A tryptophan on a strand of the target, a DUF3052 domain-containing protein from Kutzneria sp., lay among the helix and loop residues that made up the site for a 122-residue nanobody. All structures and binding outcomes described here were computed, not measured.

Target sequence: MEPSGRRKLCSDTKVFAGADVVLAFYRRHADLSDDVTTLVSGLAVTSSLWVCWPRRAGGHRSDITDNLLRELLLPTGLVDVKVAALSQDWSGLKFMWRKELRHLRV

Starting nanobody: QVQLQESGGGLVQAGGSLRLSCAASGNIFSTYLMGWYRQAPGKERELVAGIVSGDIKLYADSVKGRFTISRDNAKNTVYLQMNSLKPEDTAVYYCAVHSVDKARGYEPKIYWGQGTQVTVSS

The two are predicted to dock like this:
């Protein structure tokens, strides 16, 4: 049986979870959209979530943009705090729970 | 554009229980949190319990294990069950809704209920 949280999906999407950091890699808008609820519900209030997509400066194409990530995730209670090139091939946008929620616990 | 109607406050002895209710109406589709704040005399209003997207329930340390937040989505009503009440829980309790709206560039806005007094006597 699959463990709780998403470690493997139907597509080439990968999710890596640490104690304080979740890395989630998506190539397609549809796969990301399907996973939003799971990513958010699995994210501890003290943790951060990096959502990563193929980097255009690395020669890749993707229907994912930083604006799409904001469209999908800002209504959930997360907020973007940092953008970075994580490698030659991946862009990432770091999300955290909004500041007023961070002192709360599950 | 969001209206909140609170009920359930009152006077109770330490160790007792109260259940607060808050009915939300209006445009709630852009809501990322429904929850409860409290404000004791001379103190700042603090968020003590909330339900965020994905039905995640969050609590301040001071109330965790004693307070339980729940929601009836069909009625757009949020509840706060407050057990094992202490004099330190005495405050005005405010229902709150945190909204983000694409039309406002996702700027957050907080809507407030009128407040309901909870008094815990020793």
């Amino acid at each position: 049986m699959e463990p709780s949280g998403r470690r493997k999906l139907c597509s080439d999407t990968k999710v890596f979870a640490g104690a304080d950091v979740v890395l989630a890699f998506y190539r397609r808008h549809a796969d990301l959209s399907d996973d939003v609820t799971t990513l958010v519900s699995g994210l501890a209030v003290t943790s951060s979530l990096w959502v990563c997509w193929p980097r255009r400066a690395g020669g890749h194409r993707s229907d994912i943009t930083d604006n799409l990530l904001r469209e999908l995730l800002l209504p959930t209670g997360l907020v973007d705090v940092k953008v970075a090139a994580l490698s030659q091939d991946w862009s990432g946008l770091k999300f955290m729970w909004r500041k007023e929620l961070r002192h709360l616990r599950v | 554009q969001v209206q909140l109607q609170e009920s359930g406050g009152g006077l109770v002895q330490a160790g007792g229980s109260l259940r607060l209710s808050c009915a939300a109406s209006g445009n709630i589709f852009s809501t990322y949190l429904m929850g409860w704040y409290r404000q004791a005399p001379g103190k700042e209003r603090e968020l003590v319990a909330g339900i965020v997207s994905g039905d995640i329930k969050l609590y301040a340390d001071s109330v965790k294990g004693r307070f339980t937040i729940s929601r009836d989505n069909a009625k757009n009503t949020v509840y706060l069950q407050m057990n094992s009440l202490k004099p330190e829980d005495t405050a005005v309790y405010y229902c709150a809704v945190h909204s983000v709206d694409k039309a406002r560039g996702y700027e957050p806005k907080i809507y407030w209920g009128q407040g309901t007094q909870v008094t815990v006597s020793s």

Residues are numbered sequentially along each chain, not by an antibody scheme. In the starting model, the nanobody's CDR2 covered that tryptophan, Trp97, while CDR1 lay against target residues 75 to 77 and CDR3 reached target Glu71 and Leu74. Each mutant was made from, and compared with, the best design up to that point, called the parent sequence.

## Mutant 1: Ser53Thr, Leu58Phe, Val100Glu, Pro108Ile

Binder Ser53 had rested on target Thr76, and Leu58 on target Val45, Leu104 and Val106, while Val100 and Pro108 only grazed the surface. Together, the mutations were predicted to be highly unfavorable for binding. No reliable pose emerged, and the damage could not be assigned to any one change.

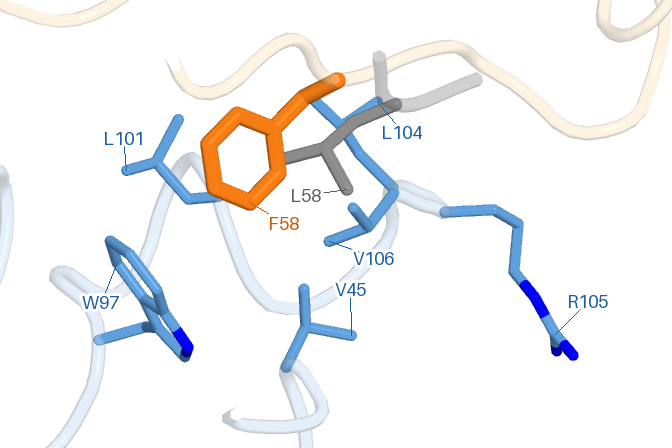
Leu58Phe near target Val45, Trp97, Leu104 and Val106, with the old side chain gray, the new one orange and target residues blue. In every panel, a dashed line is a polar contact in that particular model; the text follows the consensus of the predictions, so the two can differ.

## Mutant 2: Val52Ile

Val52 in CDR2 had contacted target Trp97 and Leu101. The sequence containing Val52Ile was predicted to bind about as tightly as its parent and was not kept. Isoleucine met the same partners, suggesting room for an extra carbon but little reward for it.

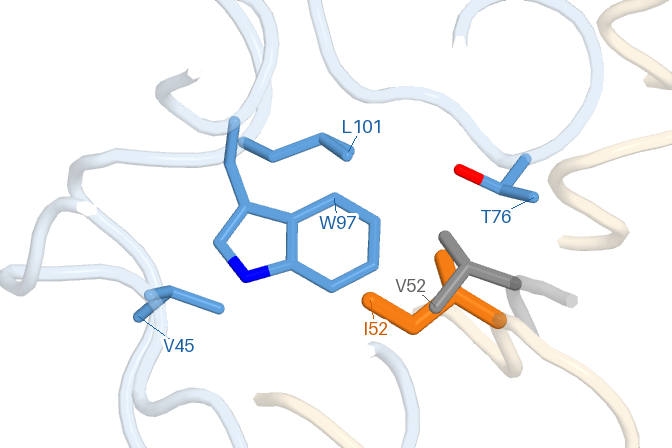
Val52Ile beside target Trp97 and Leu101.

## Mutant 3: Leu58Ile

Leu58 in CDR2 had sat against target Val45, Leu104 and Val106. Compared with the parent sequence, the binder carrying Leu58Ile showed a large loss of predicted affinity. It could not be placed with confidence. Since the two residues are isomers, shape was the likely cause: isoleucine branches closer to the backbone.

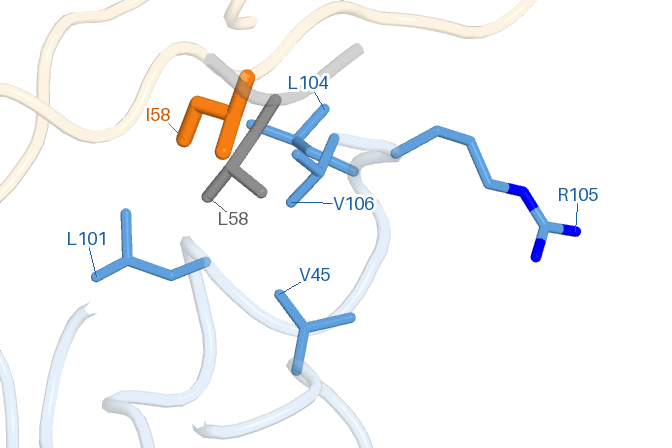
Leu58Ile among target Val45, Leu104 and Val106.

## Mutant 4: Lys102His

Lys102 in CDR3 had formed a salt bridge with target Glu71. Lys102His was computed to be strongly unfavorable for binding. Histidine lost the bridge and merely brushed target Pro75, probably because it is shorter than lysine and mostly uncharged at neutral pH.

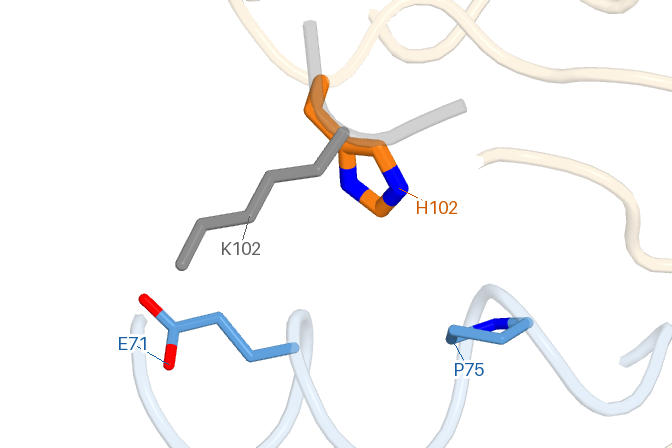
Lys102His with target Glu71 and Pro75.

## Mutant 5: Val100Ala

Val100 in CDR3 had made only glancing contact with target Leu74, Pro75 and Arg98. The sequence containing Val100Ala bound with essentially unchanged tightness in the prediction and was set aside. Alanine skimmed the same residues, so valine's extra bulk apparently contributed little.

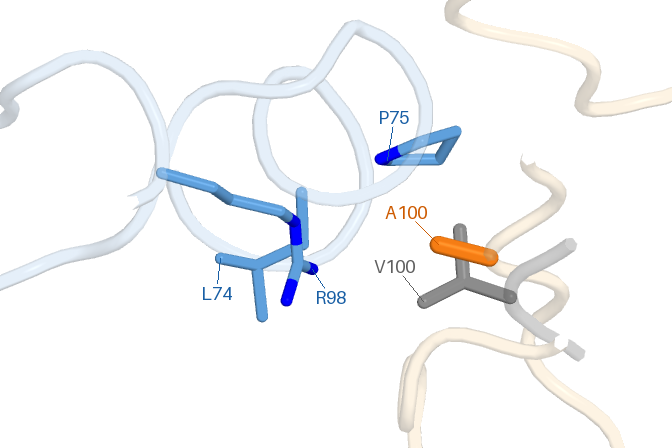
Val100Ala near target Leu74, Pro75 and Arg98.

## Mutant 6: Tyr106Trp

Tyr106 in CDR3 had leaned on Glu71 and Leu74 of a target helix. Relative to its parent, the binder carrying Tyr106Trp gained predicted affinity, and it became the parent sequence. Tryptophan preserved those contacts and added target Arg70, its larger ring presumably covering more of the helix.

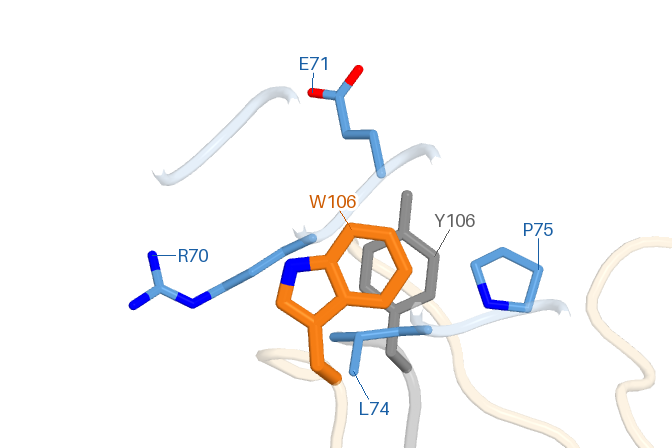
Tyr106Trp against target Arg70, Glu71 and Leu74.

## Mutant 7: Val100Leu

In the new parent, binder Val100 had settled against target Leu74. Val100Leu was predicted to be unfavorable for binding. Leucine still touched Leu74, but binder Val52 left target Trp97 and Leu101 for Thr76. The longer side chain may have nudged the nanobody away from useful hydrophobic contacts.

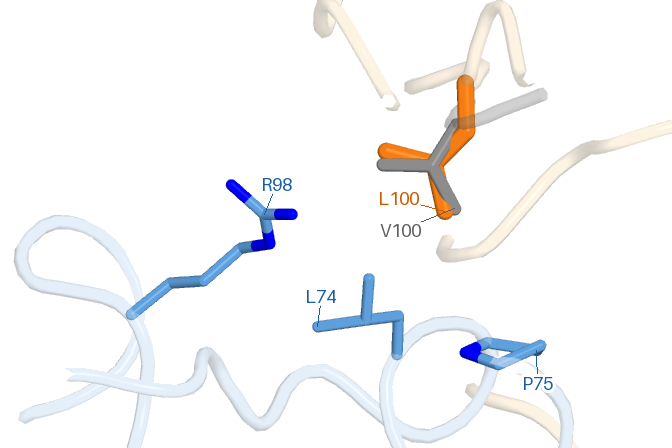
Val100Leu beside target Leu74, Pro75 and Arg98.

## Mutant 8: Leu58Met

Binder Leu58 had contacted target Leu104 and Val106 in this parent. The sequence containing Leu58Met was predicted to bind more tightly and was carried forward. Methionine retained those partners and also reached target Val45 and Trp97. Its flexible, unbranched chain probably conformed better to this hydrophobic patch.

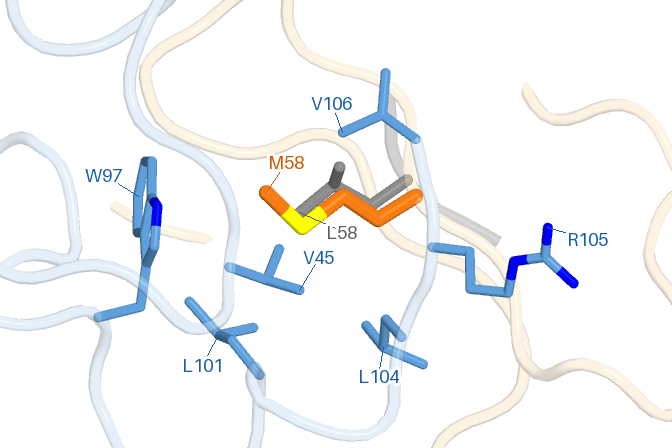
Leu58Met among target Val45, Trp97, Leu104 and Val106.

## Mutant 9: Ala103Ser

Ala103 in CDR3 had made no lasting contact with the target. The binder carrying Ala103Ser showed about the same computed affinity as the parent sequence, which was retained. Serine found no partner either, a likely reason why its hydroxyl made no difference.

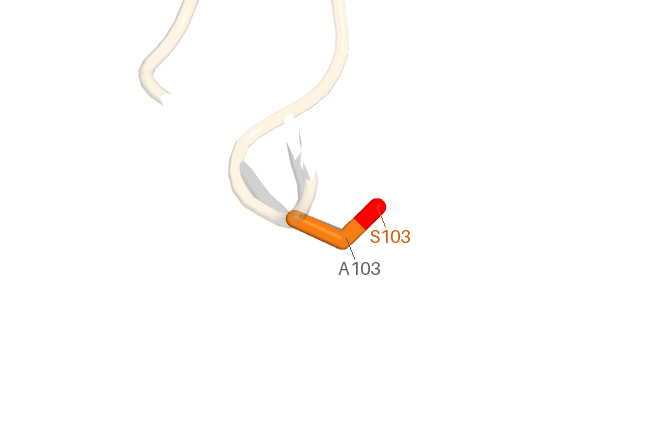
Ala103Ser, with no target residue close enough to be drawn.

## Mutant 10: Lys57Pro

Lys57 in CDR2 had lightly touched target Arg105 and Val106. Lys57Pro was neutral for predicted binding and was not adopted. Proline remained just as peripheral, and although nearby contacts were reshuffled, the backbone seemed to tolerate its rigid ring.

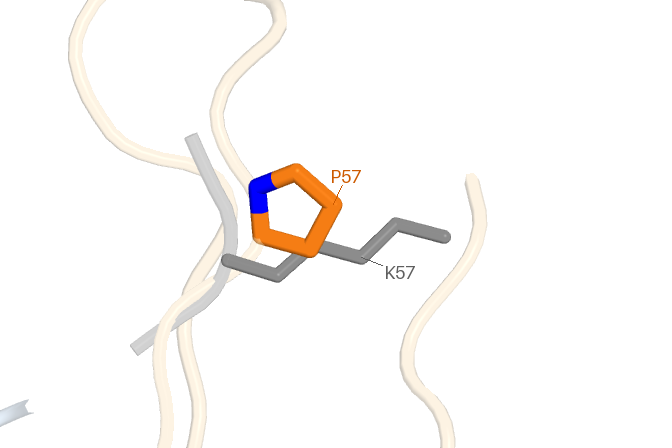
Lys57Pro, with no target residue near enough to appear.

## Mutant 11: Met58Trp

Binder Met58 had nestled among target Val45, Trp97, Leu104 and Val106. The sequence containing Met58Trp was expected to bind far more loosely. No dependable pose was found, plausibly because the rigid indole was too large for the space methionine had occupied.

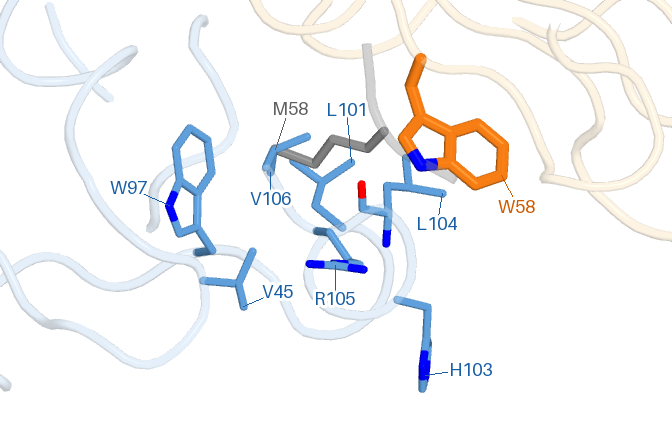
Met58Trp near target Val45, Trp97, Leu104 and Val106.

## Mutant 12: Val52Ile

Binder Val52, still against target Trp97 and Leu101, was mutated again, now with Trp106 and Met58 present. Compared with the parent sequence, Val52Ile brought no appreciable change in predicted affinity, and valine stayed. Isoleucine held the same contacts, while gains and losses elsewhere may have cancelled out.

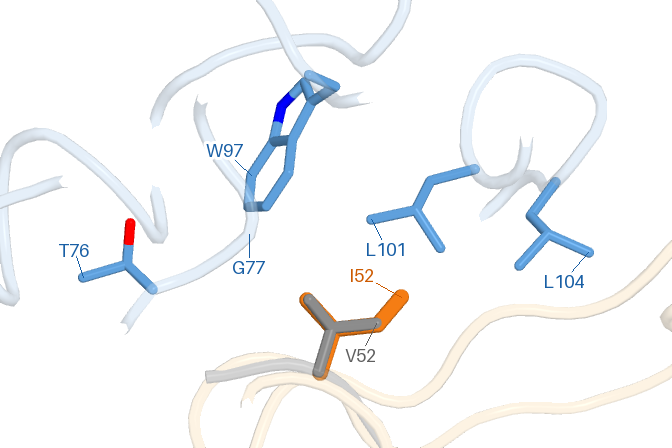
Val52Ile with target Thr76, Trp97 and Leu101.

## Mutant 13: Leu33Asn, Ser53Lys, Tyr59Ser, Val100Ala

Binder Leu33, Ser53 and Val100 had touched target Leu101, Thr76 and Leu74, respectively, and Tyr59 had shared a backbone hydrogen bond with target Arg105. The combination was modelled as very unfavorable for binding.

Ser59 kept the backbone bond, Ala100 nearly lost contact, and Asn33 abandoned Leu101. New hydrogen bonds joined Asn33 to target Leu74 and Arg98, and Lys53 to target Pro75, but the pose shifted and binder Tyr32 came away from target Thr76, Gly77 and Arg98. The added bonds apparently did not repay the lost packing, though no single mutation could be blamed.

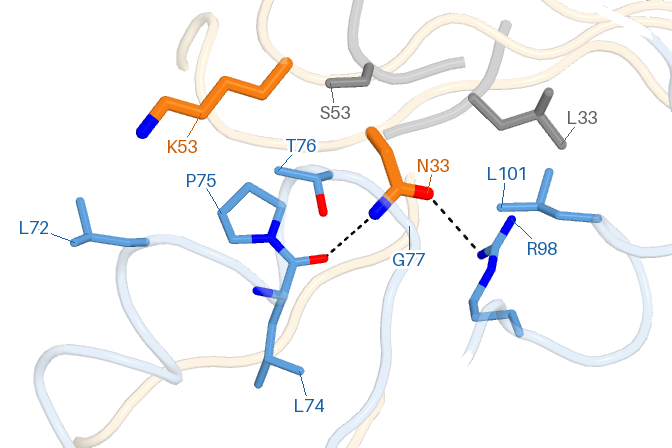
Ser53Lys and Leu33Asn near target Leu74, Pro75, Thr76, Arg98 and Leu101.

## Mutant 14: Ser30Asn, Asp55Phe, Ile56Leu, Val100Leu

Binder Ser30 and Asp55 had lacked stable partners, Ile56 had contacted target Val40, Ser41 and Trp97, and Val100 had met target Leu74. The sequence containing all four mutations was predicted to bind more tightly and became the parent sequence.

Phe55 now lay on target Thr37 and Val40, and Leu56 on target Trp97 and Val106. Asn30 grazed target Pro75, Leu100 stayed on Leu74, and binder Met58 traded target Val45 and Trp97 for Arg105. The new hydrophobic coverage by CDR2 may have outweighed Val100Leu, which had been unfavorable alone, but the individual contributions were not separated.

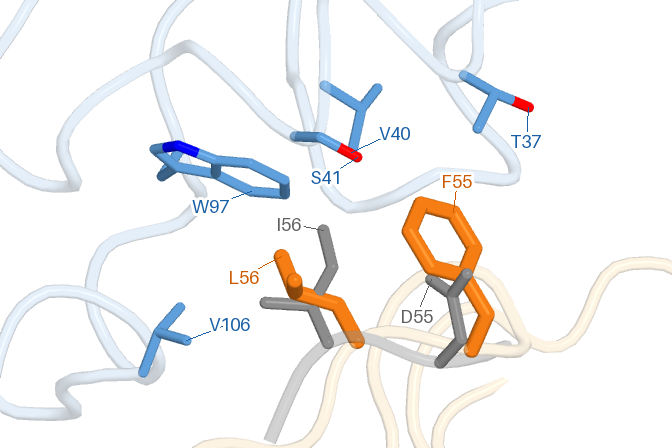
Ile56Leu and Asp55Phe with target Thr37, Val40, Ser41, Trp97 and Val106.

## Mutant 15: Val52Ile, Ser53Gly, Phe55Asn, Leu100Phe

Binder Val52 had touched target Trp97 and Leu101, Ser53 had hydrogen-bonded to the target's Thr76 backbone, Phe55 had covered target Thr37 and Val40, and Leu100 had met target Leu74. Against the parent sequence, this mutant showed a steep loss of computed affinity.

Phe100 added target Pro75, but Gly53 lost the hydrogen bond, Asn55 found no steady partner, and binder Ile52 and Leu56 both left Trp97. A general loosening of CDR2 was the likely cause.

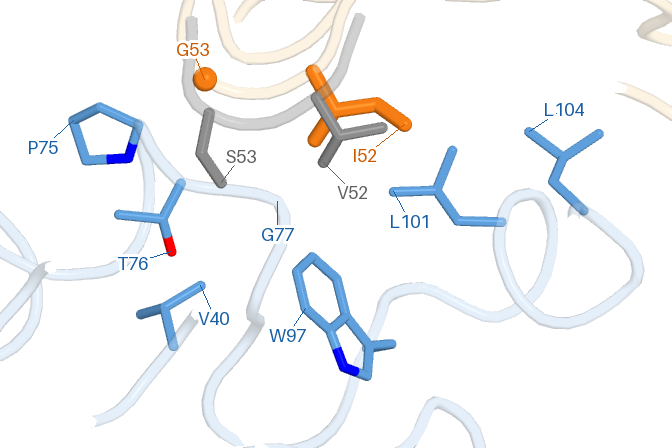
Val52Ile and Ser53Gly beside target Pro75, Thr76, Trp97 and Leu101.

## Mutant 16: Met58Phe

Binder Met58 had lain along target Leu104, Arg105 and Val106. Met58Phe was predicted to be highly unfavorable for binding. The ring reached target Val45 and Trp97, yet framework Leu47 lost its backbone hydrogen bond to target His103, and binder Phe55 lost target Val40. Accommodating a rigid ring probably disturbed the surrounding interface.

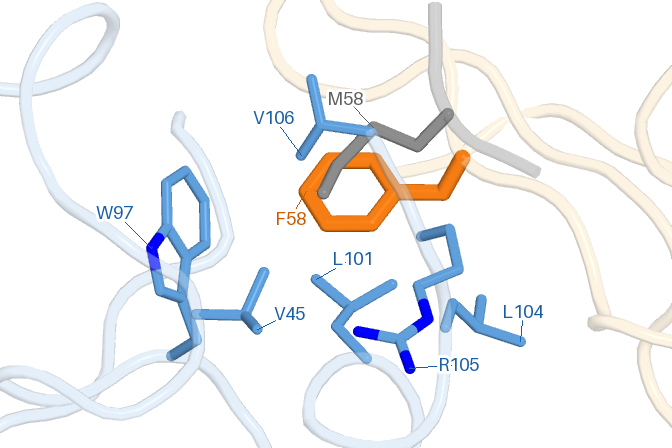
Met58Phe among target Val45, Trp97, Leu104 and Val106.

## Mutant 17: Tyr32Phe, Ser53Lys, Phe55Gly, Tyr59Pro

Tyr32 in CDR1 had contacted target Pro75, Gly77 and Arg98 and hydrogen-bonded to Glu100. Binder Ser53 and Tyr59 had bonded to the target backbone at Thr76 and Arg105, and Phe55 had rested on target Thr37 and Val40. The sequence containing these mutations was predicted to bind much more loosely.

Without a trustworthy pose, only chemistry suggested reasons: Phe32 lacked the hydroxyl, Gly55 had no side chain to pack, and Pro59 could not donate a backbone hydrogen bond.

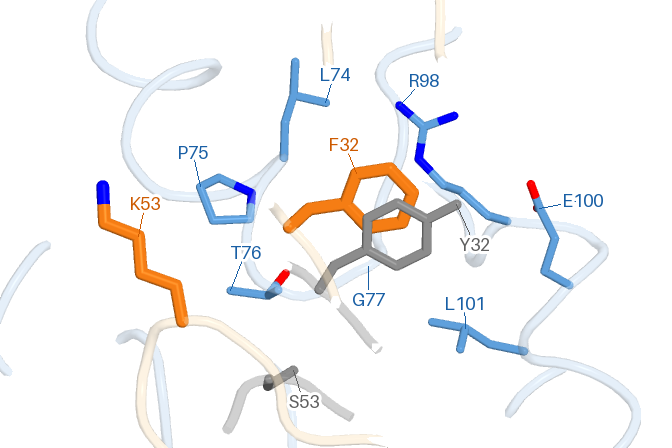
Tyr32Phe and Ser53Lys near target Pro75, Thr76, Gly77, Arg98 and Glu100.

## What the predictions favored

The best design was mutant 14, whose predicted binding was far better than that of the starting nanobody. It carried Ser30Asn, Asp55Phe, Ile56Leu, Leu58Met, Val100Leu and Tyr106Trp, and its interface was modelled with confidence.

Final nanobody: QVQLQESGGGLVQAGGSLRLSCAASGNIFNTYLMGWYRQAPGKERELVAGIVSGFLKMYADSVKGRFTISRDNAKNTVYLQMNSLKPEDTAVYYCAVHSLDKARGWEPKIYWGQGTQVTVSS

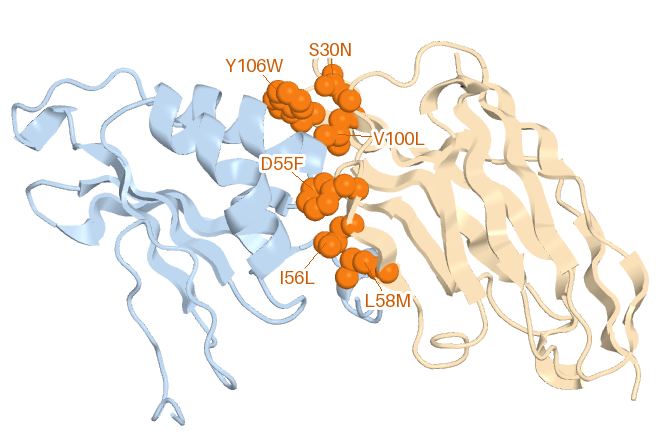
The final complex, with the target pale blue, the binder pale orange and side chains that differ from the start as orange spheres.

The predictions favored a hydrophobic CDR2 around target Trp97, with valine or isoleucine at binder position 52 and flexible methionine at 58. Phe55 and Leu56 extended this surface, although they were favored only as part of a group. In CDR3, the preferred residues were positively charged Lys102 opposite target Glu71 and the broad ring of Trp106 on the same target helix. Binder Tyr32, Leu33, Ser53 and the Tyr59 backbone also supported the interface but were never tested singly, and the contacts of binder Leu47, Lys64 and His98 were not probed by mutation.

The changes to avoid were an aromatic ring or a branch next to the backbone at position 58, loss of the salt bridge at 102, and enlargement of 100 on its own. Combinations that stripped hydrophobic side chains from 33 or 55 also fared badly, whereas the peripheral positions 57 and 103 accepted the substitutions tried without predicted benefit.